Side-chain substitutions in a nanobody directed at a Peribacillus YolD-like family protein

Target sequence: MHTAMEFSSTVKFTVWKDGFDWEYTGMIHRLDPITNLIYLELEKEKGHIIKIKFQDIVSVEVNPTEGY

Starting nanobody sequence: QVQLQESGGGLVQAGGSLRLSCAASGRTLGLLAMGWFRQAPGKEREFVAAIELLGGITKYVDSVKGRFTISRDNSKNTVYLEMNSLKPEDTAVYYCGAGNYGARYMIDEEKYAYWGQGTQVTVSS

The site on this YolD-like protein includes a strand from Val58 to Val62 and a nearby helix bearing Phe54. In the starting complex, the nanobody's CDR3 pairs with that strand through backbone hydrogen bonds, CDR1 rests against it, and CDR2 reaches target Phe54. All structures here are computed models, and the binding outcomes drawn from them are predictions, not measurements. Residues are numbered sequentially along each chain, without an antibody scheme. Each mutant is made from, and compared with, the baseline, the best design so far.

The first mutant combines L29I and L31F in CDR1 with G102D and R104G in CDR3, and the model finds it far less likely to bind. In the baseline, Leu29 lies against target Val62, Gly102 hydrogen-bonds to the backbone of target Val58, and Arg104 meets target Trp16 and forms a salt bridge with Asp21. The nanobody's Leu31 has no stable partner. The mutant cannot be placed reliably, and no single substitution can be blamed.

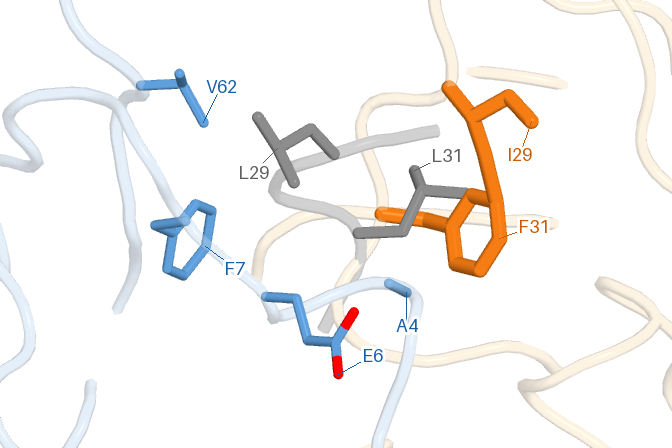
L29I and L31F laid onto the baseline pose near target Ala4, Glu6, Phe7 and Val62, with old side chains gray, new ones orange and target residues blue. Each close-up shows one of several predicted models, with close polar atoms joined by dashes; only those that persist from model to model count as bonds in the text.

With G55F and I57E in CDR2 and A103P and I107L in CDR3, predicted binding improves. Gly55 only grazed the target, whereas the new phenylalanine lies against target Pro33, Asn36, Ile38 and Phe54, a largely nonpolar patch suited to an aromatic ring. Pro103 and the unchanged Glu52 now also pack against target Phe54, which Glu57 merely brushes. Leu107 makes no steady contact, and Arg104 stops packing on target Trp16. Credit cannot be divided, and all four substitutions enter the baseline.

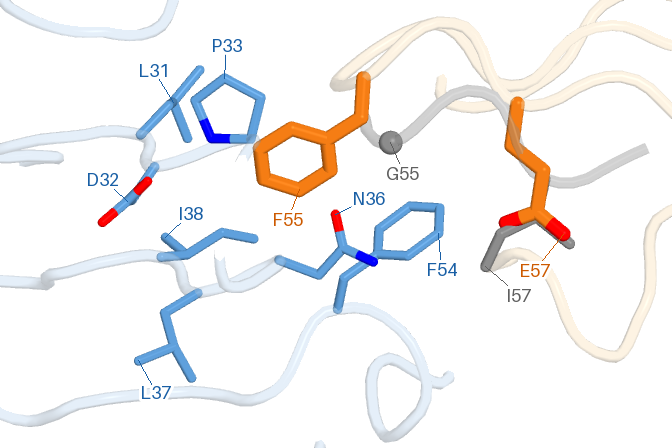
G55F and I57E beside target Pro33, Asn36, Ile38 and Phe54.

Combining G30E, N100Q, G102L and Y105P sharply reduces predicted binding. Gly30 only skims the target strand, but Asn100 hydrogen-bonds to target Val60, while Gly102 and Tyr105 engage target Val58. No dependable pose emerges, possibly because so much of the strand-binding segment changes at once.

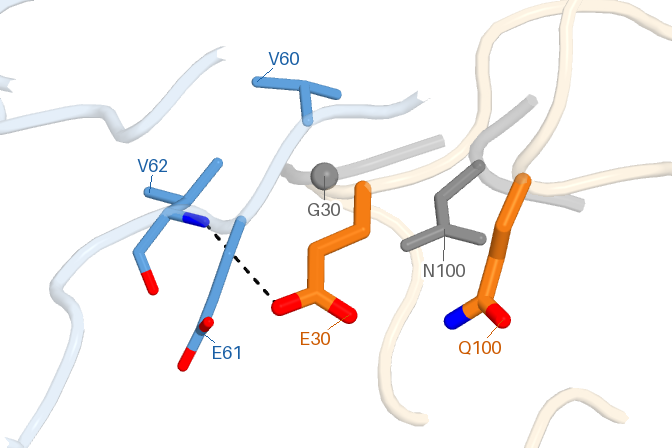
G30E and N100Q near target Val60, Glu61 and Val62.

G102A alone makes the nanobody much less likely to bind, by the model. The glycine pairs its backbone with target Val58, and one added methyl group leaves the complex without a trustworthy pose. The position probably has no room for a side chain, or needs a backbone shape that favors glycine. Either could also account for the aspartate and leucine mutants.

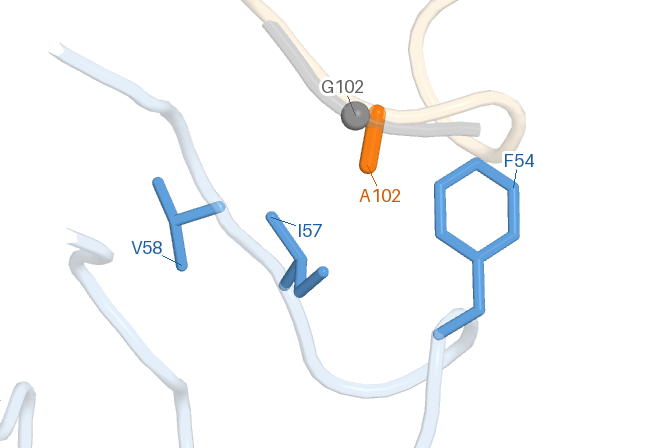
G102A beside target Phe54, Ile57 and Val58.

E52M, in CDR2, improves predicted binding and is carried forward. Both glutamate and methionine pack against target Phe54, so the gain probably comes from chemistry: a flexible, nonpolar chain suits an aromatic face better than a charged group that is costly to shield from water.

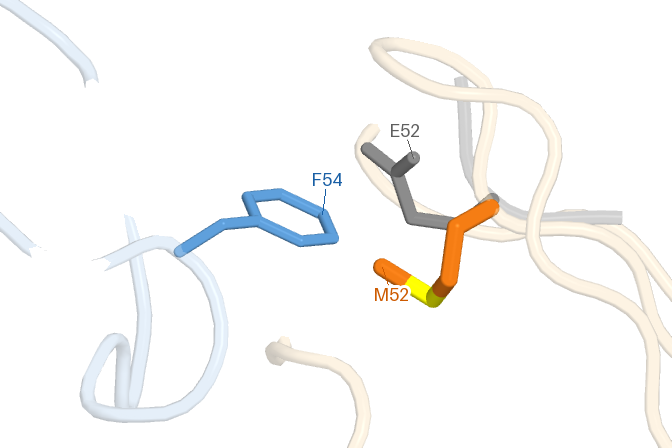
E52M next to target Phe54.

For L31S, N100F, G102L and Y105L together, predicted binding falls steeply. The nanobody's Leu31 has no regular contact, while the other three residues hold target Val58 and Val60. The model settles on no clear arrangement. Losing Gly102 may be explanation enough, so little is learned about the other positions.

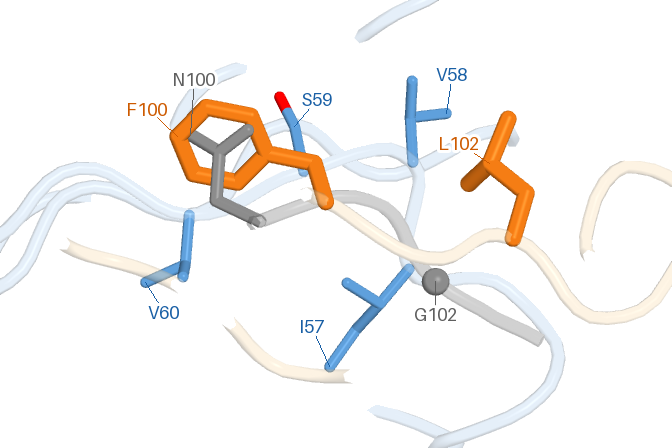
G102L and N100F laid onto the baseline pose along target Ile57 to Val60.

L29V with N100V leaves predicted binding essentially unchanged, and the baseline stays. Val29 still meets target Val62 and adds Glu6. Val100 cannot make asparagine's side-chain hydrogen bond to target Val60, but the bond between the backbones survives. This suggests that the main chain matters most at position 100, although the two substitutions could offset each other.

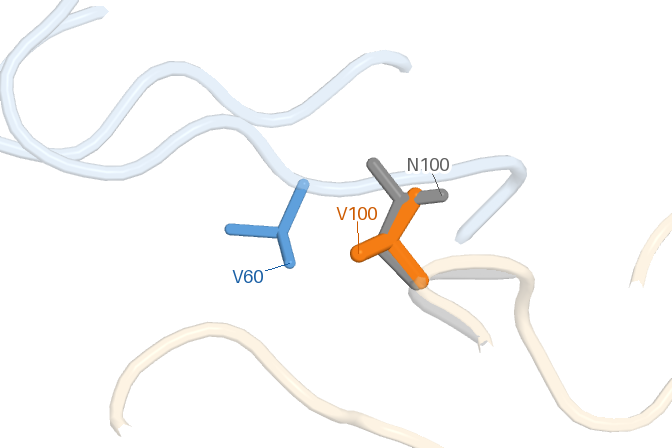
N100V beside target Val60.

The mutant carrying L54V and Y105F is more likely to bind, by the model, and becomes the baseline. Val54 keeps the leucine's contact with target Phe54 and adds target Leu31. Phe105 rests on target Val58 as the tyrosine did, without the hydroxyl. Both suit nonpolar surroundings, and either could be responsible.

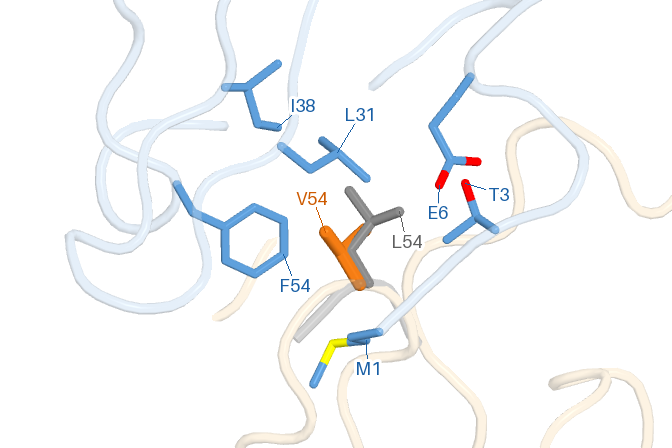
L54V among target Met1, Thr3, Leu31, Ile38 and Phe54.

Introducing L29W, G30M, F55Y and P103V greatly reduces predicted binding. In the current baseline, Leu29 contacts target Ala4, Met5 and Val62, Gly30 skims the strand, and Pro103 sits against target Phe54 and Gln55. The nanobody's Phe55 is surrounded by target Leu31 to Pro33, Asn36 to Ile38, and Phe54. Crowding is a plausible cause, but the mutant has no reliable pose in which to locate it.

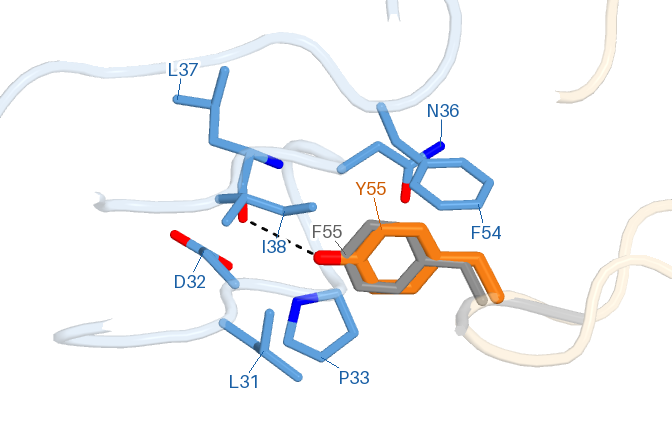
F55Y beside target Leu31 to Pro33, Asn36 to Ile38, and Phe54.

P103E lowers predicted binding. The proline's packing against target Phe54 and Gln55 gives way to glancing contacts with target Gln55 and Ile57. The nanobody's Glu57 comes to rest on target Phe54, evidently without making up the loss. A flexible, charged chain seems a poor replacement for a compact nonpolar ring.

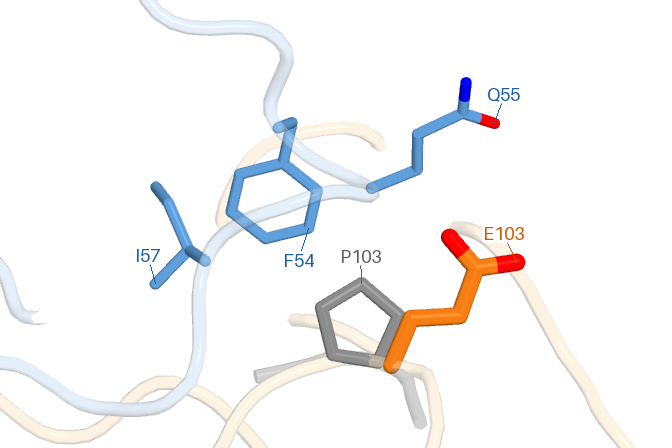
P103E near target Phe54, Gln55 and Ile57.

With P103F, the model rates binding as far less likely. The phenylalanine retains target Gln55 but loses Phe54, which the nanobody's Glu57 again contacts. Nonpolar character alone therefore seems insufficient, and proline's shape or its restraint of the loop may matter.

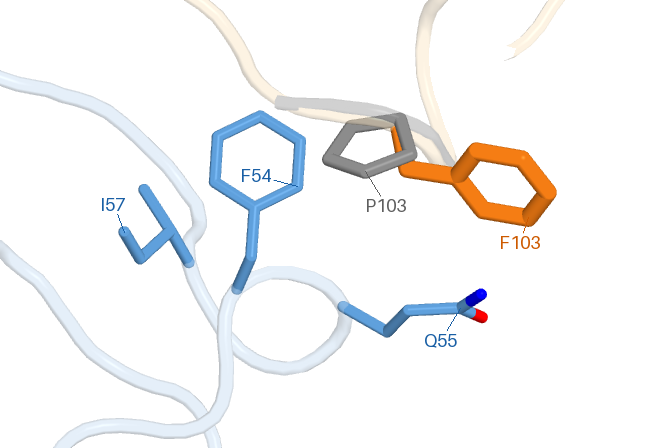
P103F near target Phe54, Gln55 and Ile57.

L29R makes no appreciable difference to predicted binding and is not retained. The arginine gives up target Ala4, Met5 and Val62, instead lying against Glu6 and hydrogen-bonding to Ser9. This part of the interface apparently accepts polar contacts in exchange for nonpolar ones.

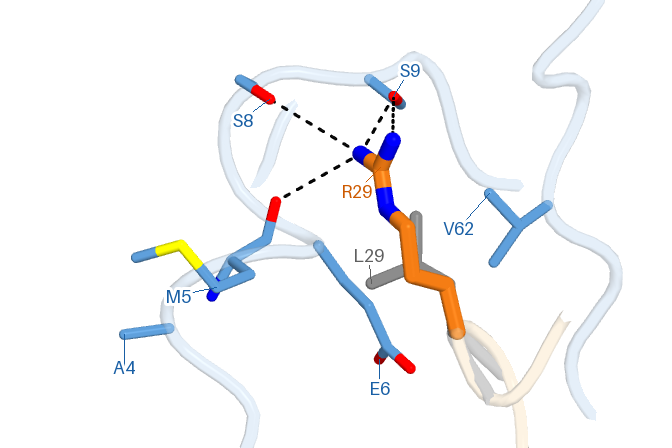
L29R among target Ala4, Met5, Glu6, Ser9 and Val62.

Pairing P103L with F105L produces a large drop in predicted binding. The rings that met target Phe54, Gln55 and Val58 both become branched chains, and the model cannot dock the mutant with confidence. Losing the proline could suffice, so the effect of Leu105 remains unresolved.

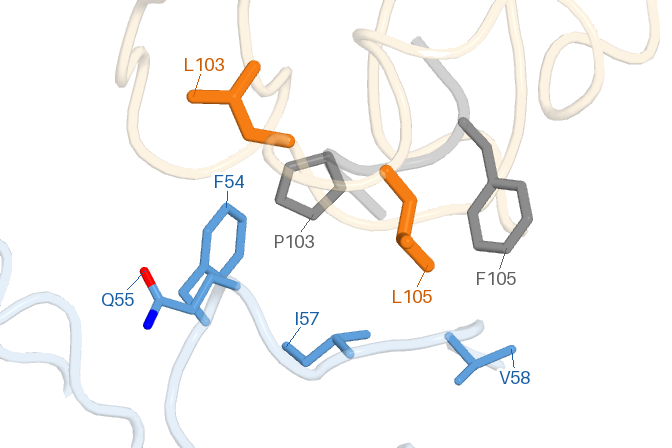
P103L and F105L near target Phe54, Gln55, Ile57 and Val58.

F55I leaves the nanobody far less likely to bind in the model. Of the phenylalanine's broad footprint, isoleucine keeps only target Phe54. The pose shifts, with the nanobody's Leu32 reaching target Phe54 and its Val54 leaving target Leu31. A shorter, branched chain apparently cannot fill the space the flat ring occupies.

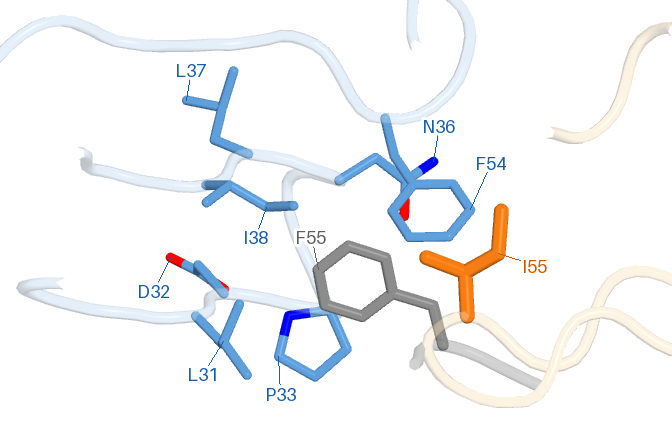
F55I beside target Leu31 to Pro33, Asn36 to Ile38, and Phe54.

Predicted binding is also much reduced by F55L with G56S. Leu55 reaches target Pro33, Asn36 and Phe54 but misses Leu31, Asp32, Leu37 and Ile38. Position 56 makes no lasting contact as either residue. Incomplete filling is again the likely reason, though serine could also alter the loop.

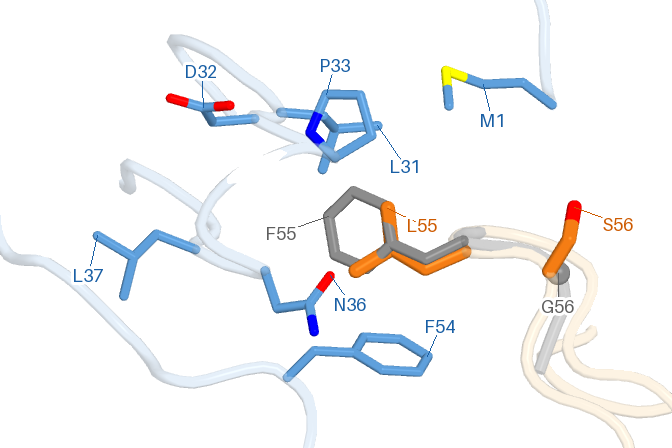
F55L and G56S near target Leu31, Pro33, Asn36, Leu37 and Phe54.

P103T strongly reduces predicted binding. Threonine only brushes target Phe54 and Ile57 and loses Gln55, while the nanobody's Leu32 and Val54 pick up target Met1. Every single substitution for the proline has now lost its packing on target Phe54, although the contacts do not explain why glutamate costs least.

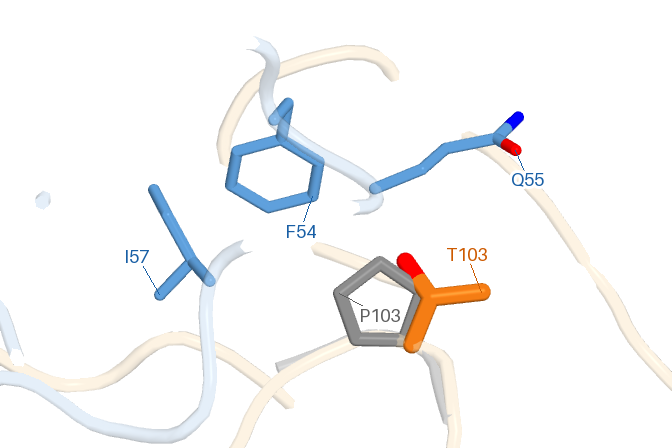
P103T near target Phe54, Gln55 and Ile57.

The best design overall carries E52M, L54V, G55F, I57E, A103P, Y105F and I107L. By the model, it is far more likely to bind than the starting nanobody, and its interface is predicted with confidence.

Final nanobody sequence: QVQLQESGGGLVQAGGSLRLSCAASGRTLGLLAMGWFRQAPGKEREFVAAIMLVFGETKYVDSVKGRFTISRDNSKNTVYLEMNSLKPEDTAVYYCGAGNYGPRFMLDEEKYAYWGQGTQVTVSS

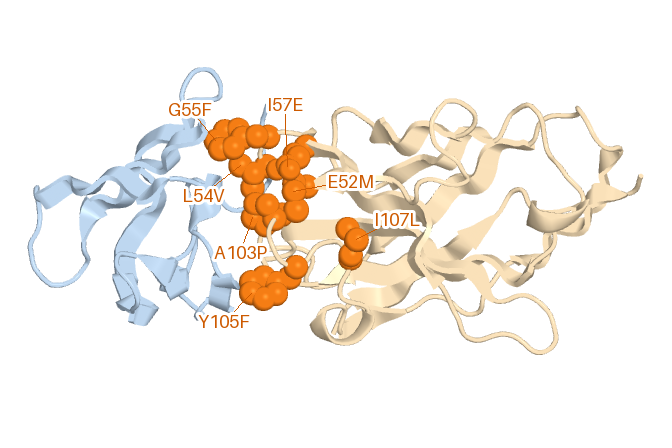
The whole final complex, with the target pale blue, the nanobody pale orange and side chains that differ from the start shown as orange spheres.

Against this target, the predictions favor backbone pairing with the exposed strand alongside close nonpolar packing around the target's Phe54. The pairing runs from nanobody positions 100 and 102 to target Val60 and Val58. It appears to need glycine at 102, while 100 accepts asparagine or valine. Aromatic residues at 101 and 105 cover target Val58, and the nanobody's Leu32 lies over target Ser59 and Val60.

Around target Phe54, the model prefers phenylalanine at nanobody position 55, extending into the patch between target Leu31 and Ile38, with methionine at 52 and proline at 103. Valine fits at 54, and the nanobody's Glu57 hydrogen-bonds to target Gln55, though neither was tested alone. Position 29 tolerates leucine, valine or arginine. The predictions argue against a side chain at 102, a smaller aliphatic residue at 55, glutamate at 52, and replacing the proline at 103.